# Editing a nanobody against a bacterial TfoX/Sxy family protein

The surface this nanobody covers on its target, a bacterial TfoX/Sxy family protein, is mostly helical, with neighboring loops and an acidic C-terminal tail at its edge. All structures and changes in binding described here come from computation, and none has been measured.

Target sequence: MKDGSLEDLPNIGHNLVRKLEDVGILKSEDLLQKGSRAAFMLIRSSDPGACIDMLYALEGAVRGIRWHGLGDEDKQSLRQFYQSIEKSDPDE

Starting nanobody: QVQLQESGGGLVQAGGSLRLSCVASGRITNGILMVWFRQAPGKERKFVAAIYGGETFYAESVKGRFTISRDNAKNTVHLQMNSLKPEDTAVYYCHSTSFRTKKGYWGKGTQVTVSS

In silico complex, binder last:
């Protein structure tokens, strides 16, 4: 659980590992400390195509579950966060 | 369109401090993500710090030494860099991206050189 590889977390495939590493999140403990929202914001700063499914995957990884196991209330909270990012845009 | 201009770079000895500024010509409000990246010679650009609303984010290598802040009244983002190390030597870029249009906005960069 501590100091583990990102690839050991649920929902985290090779492509997502690379994106996490690009923003300085190298091990599972780093992701757990930052949380899904912070990690998503960091990835999206260099990958504007990052979508809501990635945010779900990151939250699931932090909790140790497949992202389909997230409850409706949790998904709603993540969706609200995701929407807040889209409203704050320099090309408005 | 947003145009970004960095300033405040220079030559400093290890252990010293520098304060970088990024002034925007377009709208940068609390709700807009602003990011500092850096690029050392021959290496890829690397994330340094970001600010979104009142929340700040840092690469592990700079945490506790660098502080990002925003002055909305002056349309400016700052990076206070303390306890500088030779490995912090890089060109530092201010960045913002539109998630709606997928356009990225980069400044020209400012050189930071940390001598031992």
């Amino acid at each position: 659980m501590k100091d583990g590889s990102l690839e050991d977390l649920p929902n985290i495939g090779h492509n997502l590992v690379r994106k996490l590493e690009d923003v300085g999140i190298l091990k599972s403990e780093d992701l757990l400390q930052k949380g899904s929202r912070a990690a998503f914001m960091l990835i999206r700063s260099s990958d504007p195509g990052a979508c809501i499914d990635m945010l779900y995957a990151l939250e699931g990884a932090v909790r140790g579950i497949r992202w389909h196991g997230l409850g409706d209330e949790d998904k709603q909270s993540l969706r609200q966060f995701y929407q807040s990012i889209e409203k704050s845009d320099p090309d408005e | 369109q947003v145009q970004l201009q960095e300033s405040g770079g220079g030559l400093v000895q290890a252990g010293g401090s520098l304060r970088l500024s990024c002034v925007a010509s377009g709208r940068i409000t609390n709700g807009i993500l602003m990011v500092w990246f850096r690029q050392a010679p021959g290496k890829e650009r690397k994330f340094v710090a970001a600010i979104y609303g009142g929340e700040t984010f840092y690469a592990e290598s700079v945490k506790g030494r660098f502080t990002i802040s925003r002055d909305n009244a002056k349309n400016t983002v700052h990076l206070q860099m303390n306890s500088l190390k030779p490995e912090d030597t890089a060109v530092y870029y201010c960045h913002s991206t539109s998630f709606r249009t997928k356009k990225g906005y980069w400044g020209k960069g400012t050189q930071v050189t940390v001598s031992s």

Residues are numbered sequentially along each chain, not by an antibody scheme. Each candidate is compared with the parent, the best design so far. The first parent has no reliable modelled position on the target.

## Aspartate in place of Ser98

What does an acid in the binder's CDR3 do? Predicted binding is weaker. Neither design docks convincingly, so the comparison is uncertain and no contact explains it. The starting design remains the parent.

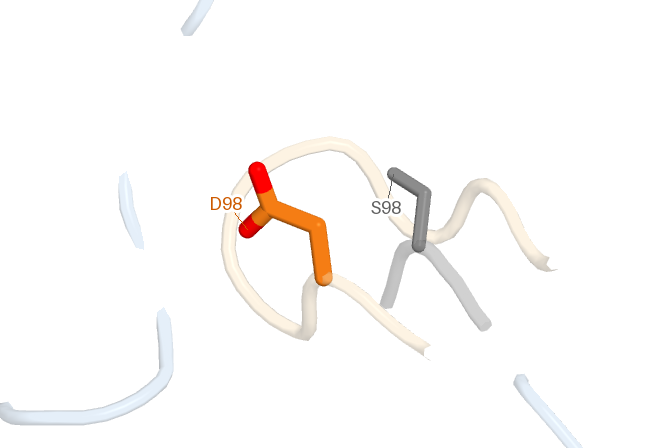
Aspartate in place of Ser98, with the old binder laid onto the new pose; old side chains are gray, new ones orange and target residues blue, though none is near enough to draw here. Dashes in these pictures mark polar contacts in a single prediction; the discussion ignores those that don't recur across predictions.

## Tyrosine in place of Phe57, arginine in place of Ser98

How does the binder fare with a hydroxyl added in CDR2 and a positive charge in CDR3? Predicted affinity rises sharply. A well-defined complex appears, with Tyr57 against the target's helical Ala38, Met41 and Leu42, and Arg98 against its Asp89. An aromatic ring suits that hydrophobic patch and arginine suits the acidic tail, though the credit cannot be divided between them. Both edits carry forward.

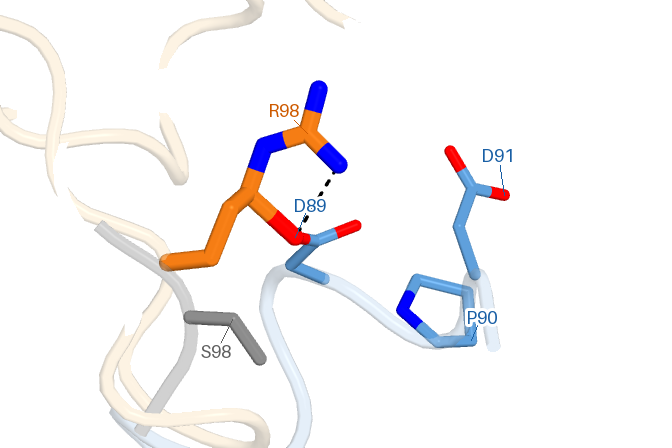
Arginine in place of Ser98, with target Asp89, Pro90 and Asp91.

## Leucine in place of Tyr58, histidine in place of Arg98

What follows from shrinking these CDR2 and CDR3 side chains? Predicted binding is much weaker. In the parent, Tyr58 only grazes target Lys34, while Arg98 rests on target Asp89; the candidate has no dependable pose. Histidine, shorter and mostly uncharged, may suit the tail poorly, but either edit could be responsible. Neither is kept.

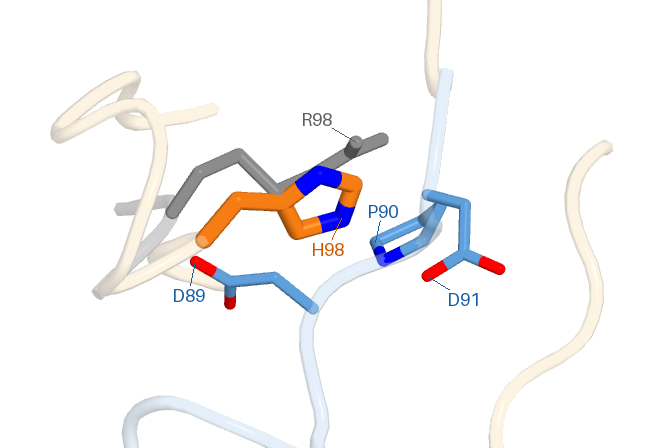
Histidine in place of Arg98, with target Asp89, Pro90 and Asp91.

## Glutamate in place of Gly54, glycine in place of Arg98

What if CDR2 gains a side chain while CDR3 gives one up? Predicted affinity falls steeply, and the docking becomes uncertain. Gly54 has no consistent target contact, whereas Arg98 lies against target Asp89. Removing arginine is a plausible cause, although glutamate could also disturb CDR2. The parent stays.

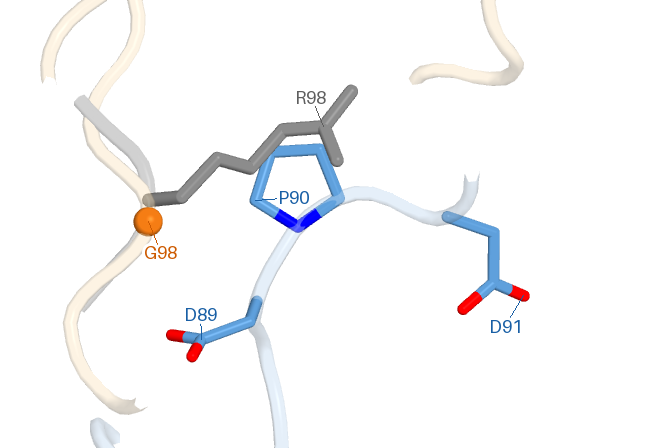
Glycine in place of Arg98, with target Asp89, Pro90 and Asp91.

## Isoleucine in place of Gly104

How does a branched hydrophobic residue affect this part of CDR3? Predicted binding is far weaker. Ile104 reaches target Pro48, where glycine makes no lasting contact, and the binder's Leu33 and Thr97 engage target Ser45. However, binder His95 leaves Ser45, and binder Phe99 and Arg100 leave target Glu86. The added bulk seems to shift the loop at a net cost, and the edit is dropped.

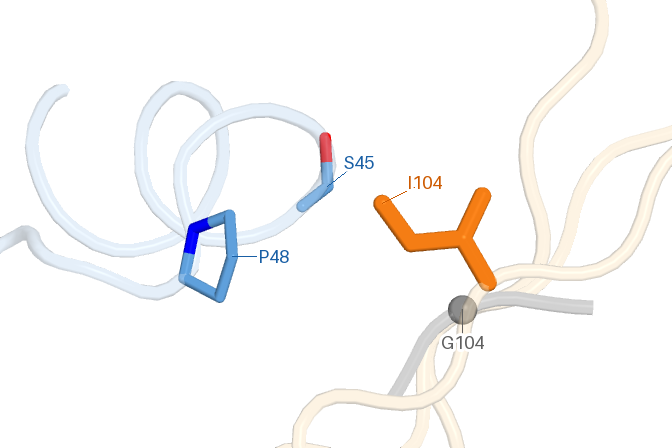
Isoleucine in place of Gly104, with target Ser45 and Pro48.

## Arginine in place of Tyr57

What comes of exchanging this CDR2 ring for a positive charge? Predicted affinity drops sharply, leaving no reliable pose. Tyrosine covers target Ala38, Met41 and Leu42, a nonpolar patch that probably offers little compensation for burying a charge. Tyr57 stays.

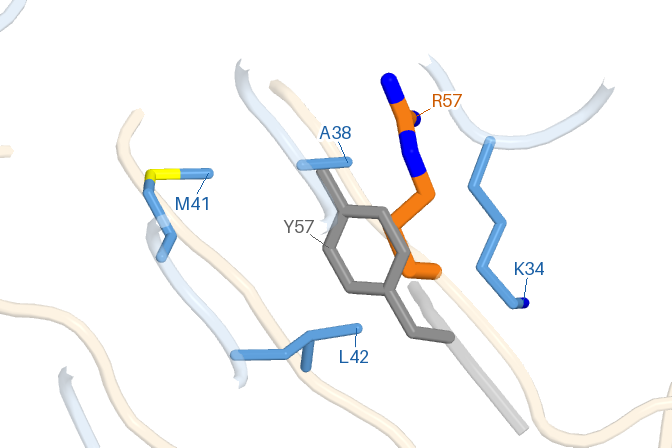
Arginine in place of Tyr57, with target Lys34, Ala38, Met41 and Leu42.

## Glycine in place of Leu33

What happens when this CDR1 side chain is removed? Predicted binding becomes much weaker. The parent's Leu33 touches target Met41, while the candidate finds no settled position. Glycine probably leaves a gap in the hydrophobic contact and may loosen the binder's backbone. Leucine is retained.

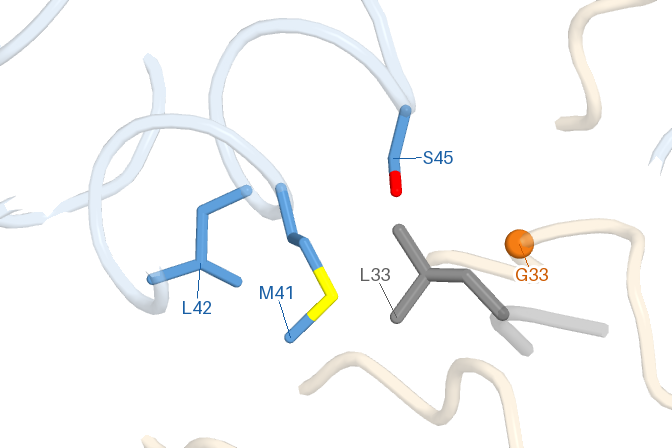
Glycine in place of Leu33, with target Met41, Leu42 and Ser45.

## Glutamine in place of His95

How does an amide compare with a ring at the base of CDR3? Predicted affinity rises. Both residues lie against target Ser45, but glutamine also hydrogen-bonds to its backbone, which the flexible amide may reach more easily. Elsewhere, binder Thr97 meets target Arg44, binder Lys102 leaves target Pro48, and framework Glu60 moves away from the like charge of target Asp30. This candidate becomes the parent.

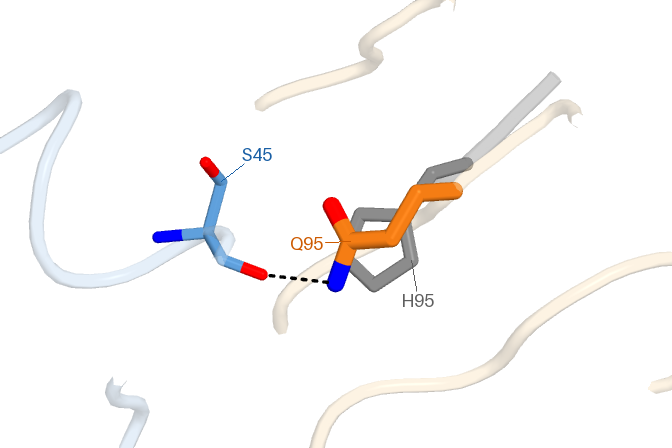
Glutamine in place of His95, with target Ser45.

## Arginine in place of Lys102

What does a different positive residue do in CDR3? Predicted binding is much weaker. Like lysine, arginine hydrogen-bonds to target Tyr82 and sits near the positive target Arg44. It adds contact with target Pro48 and a hydrogen bond to the Gly49 backbone, while binder Thr97 loses Arg44. A bulkier cation beside Arg44 may be awkward, but the contacts do not explain so large a decline. Lysine stays.

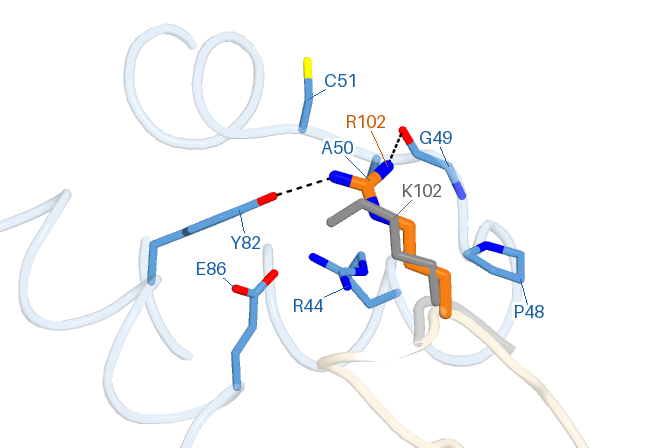
Arginine in place of Lys102, with target residues including Arg44, Pro48, Gly49 and Tyr82.

## Aspartate in place of Gly31, aspartate in place of Tyr57

How do acids in CDR1 and CDR2 affect the binder? Predicted affinity falls a long way, and no convincing complex forms. In the parent, the Gly31 backbone hydrogen-bonds to target Ser88, and Tyr57 covers target Ala38, Met41 and Leu42. As with arginine, a charge at 57 probably suits that patch poorly, though the CDR1 edit may contribute. Both are discarded.

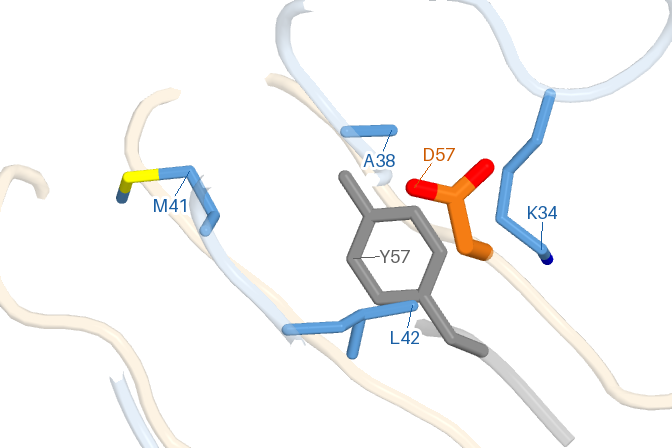
Aspartate in place of Tyr57, with target Lys34, Ala38, Met41 and Leu42.

## Tryptophan in place of Phe99

What does a larger aromatic residue do in the middle of CDR3? Predicted binding is substantially weaker. Both rings contact target Met41, Arg44, Ile85 and Glu86, and both residues make backbone hydrogen bonds with Arg44 and Asp89. Tryptophan also presses on Asp89, while binder Thr97 loses target Arg44. The site may already be full with phenylalanine, though these small changes hardly account for the size of the effect. Phe99 remains.

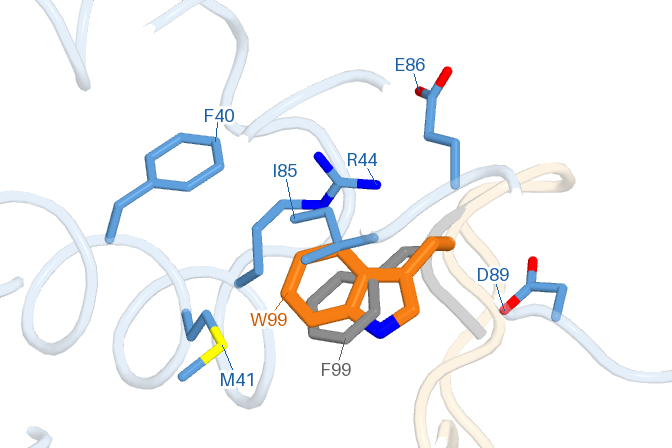
Tryptophan in place of Phe99, with target residues including Met41, Arg44, Ile85, Glu86 and Asp89.

## Glutamate in place of Arg98

What follows from reversing this CDR3 charge? Predicted affinity plunges, and the pose is no longer trustworthy. Arg98 lies along target Asp89 and Pro90, where the acidic tail would be expected to repel glutamate. This lone edit supports a preference for positive charge, consistent with the aspartate, histidine and glycine candidates. Arginine stays.

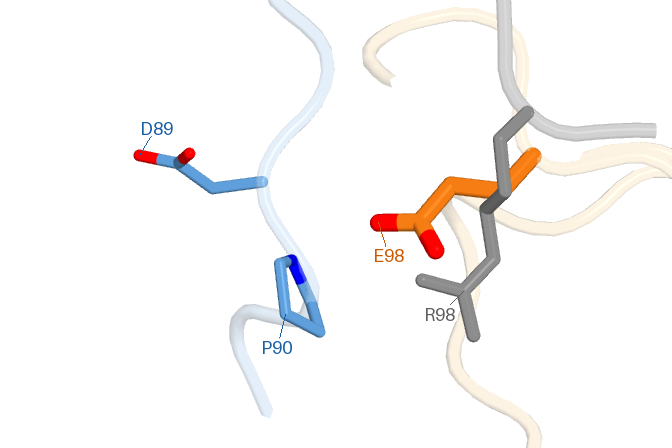
Glutamate in place of Arg98, with target Asp89 and Pro90.

## Valine in place of Leu33, serine in place of Thr97

What if a CDR1 residue and a CDR3 residue each lose a carbon? Predicted binding is far weaker, with no secure docking. The parent's Leu33 touches target Met41 and Leu42, and its Thr97 touches target Arg44. Smaller side chains may fall short of the helix, but their separate effects are unknown. Neither edit is kept.

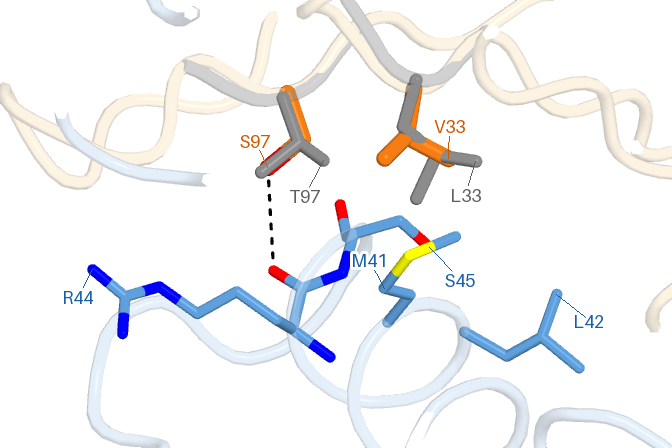
Valine in place of Leu33 and serine in place of Thr97, with target Met41, Leu42, Arg44 and Ser45.

## Isoleucine in place of Thr29, phenylalanine in place of Tyr52

How does the binder respond to losing hydroxyls in CDR1 and CDR2? Predicted affinity falls sharply, and the placement becomes doubtful. Thr29 only brushes target Ser88 and Pro90, while Tyr52 rests on target Met41 and Ile85 and hydrogen-bonds to Ser88. Phenylalanine cannot make a side-chain hydrogen bond, which may matter, although the isoleucine cannot be ruled out. The parent is unchanged.

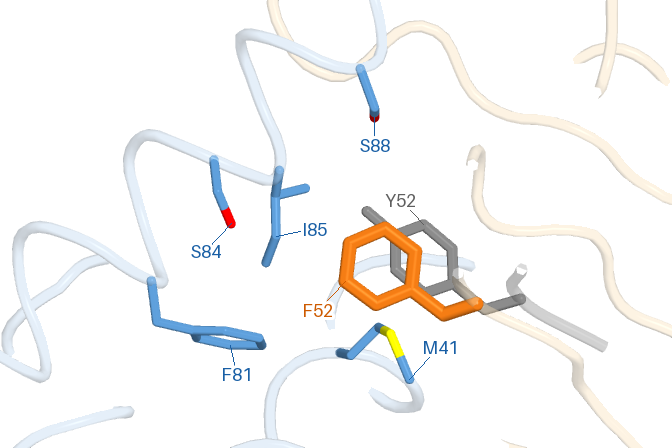
Phenylalanine in place of Tyr52, with target residues including Met41, Ile85 and Ser88.

## Isoleucine in place of Gly104

What does this CDR3 edit do in the current parent? Predicted binding is stronger. Glycine only skims target Pro48, whereas isoleucine settles against both Pro48 and Ser45, and binder Thr97 also reaches Ser45. There are costs: binder Gly31 loses its bond to target Ser88, Arg100 leaves target Glu86, and Gln95 stops packing against Ser45 while keeping its hydrogen bond. Framework Glu60 and Lys63 also approach like charges, target Asp30 and Lys34.

Only Gln95 distinguishes this candidate from the earlier Ile104 candidate, so glutamine may accommodate isoleucine in a way histidine cannot. The edit carries forward.

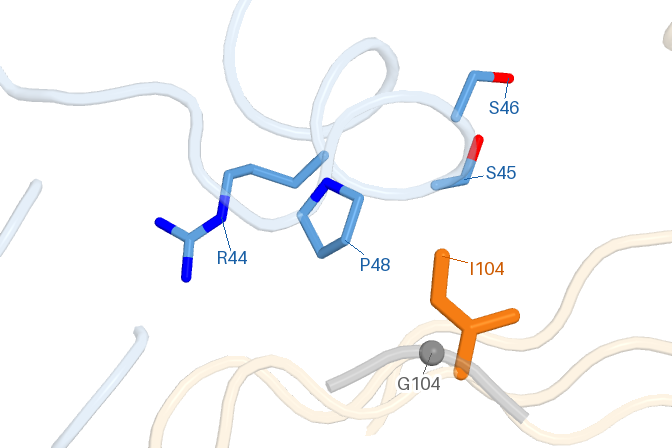
Isoleucine in place of Gly104, with target Arg44, Ser45, Ser46 and Pro48.

## Proline in place of Tyr52, asparagine in place of Thr97

What do a rigid residue in CDR2 and an amide in CDR3 bring? Predicted affinity falls heavily. Proline keeps target Met41 but loses tyrosine's contact with Ile85 and its bond to Ser88. Asparagine trades threonine's packing on target Arg44 and Ser45 for hydrogen bonds to their backbone. Binder Thr29, Leu33 and Val35 gain contacts, but Phe47 leaves target Val23 and Phe99 leaves Met41. Lost hydrophobic packing may outweigh the gains, though neither edit is isolated. Both are dropped.

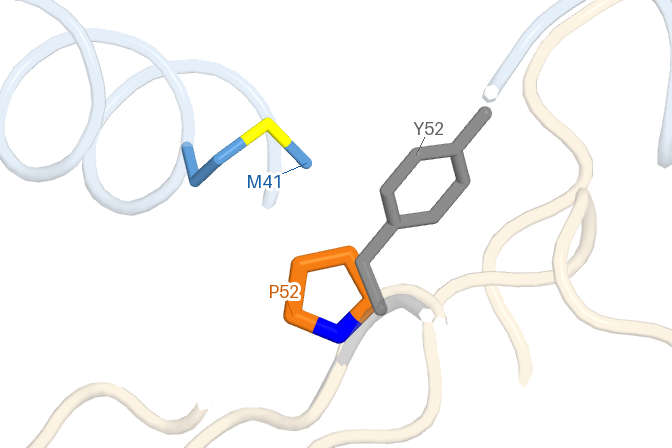
Proline in place of Tyr52, with the old binder laid onto the new pose and target Met41 drawn.

## Proline in place of Ala50

How does proline fare at the start of CDR2? Predicted binding is much weaker, and no clear pose remains. Ala50 has only a glancing contact with target Leu42, so lost packing explains little. Proline may instead distort the strand leading to the binder's Tyr52. Alanine stays.

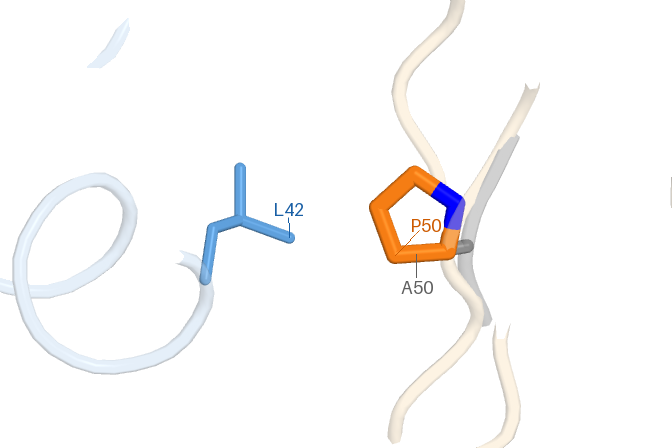
Proline in place of Ala50, with the candidate laid onto the parent's pose and target Leu42 drawn.

## The resulting design

The best design carries tyrosine in place of Phe57, glutamine in place of His95, arginine in place of Ser98 and isoleucine in place of Gly104. Its predicted binding is far stronger than at the start, and its interface is modelled with confidence.

Final nanobody: QVQLQESGGGLVQAGGSLRLSCVASGRITNGILMVWFRQAPGKERKFVAAIYGGETYYAESVKGRFTISRDNAKNTVHLQMNSLKPEDTAVYYCQSTRFRTKKIYWGKGTQVTVSS

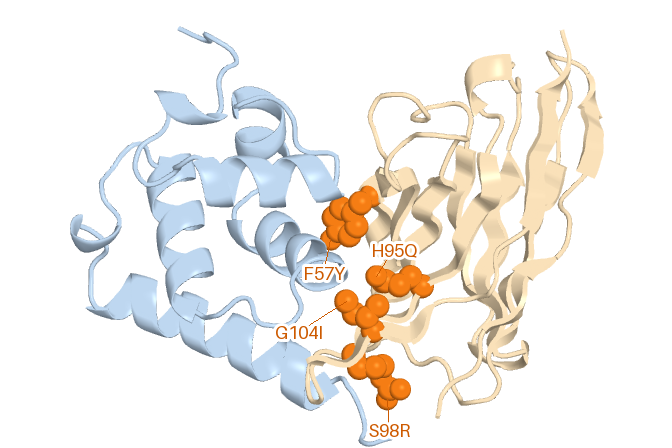
The final complex, with the target pale blue, the binder pale orange and side chains that differ from the start as orange spheres.

## What the predictions favor on this target

Over the target's Ala38, Met41, Leu42 and Ile85, the predictions favor hydrophobic and aromatic side chains: the binder's Leu33, Tyr52, Tyr57 and Phe99, with Tyr52 also bonding to target Ser88. Framework Phe47, never edited, extends this cover to target Val23.

At the acidic tail they favor positive charge. Binder Arg98 forms a salt bridge with target Asp89, and the unedited Arg100 forms one with Asp91. Around target Arg44, Ser45 and Pro48, they favor a hydrogen-bonding glutamine at binder position 95 together with isoleucine at 104, alongside Thr97 and Lys102.

They disfavor acid at binder position 98, charge at 57, glycine at 33, proline at 50, tryptophan at 99, arginine at 102, and Ile104 paired with His95. Extra contacts alone are a poor guide, since several candidates gain them while their predicted affinity falls.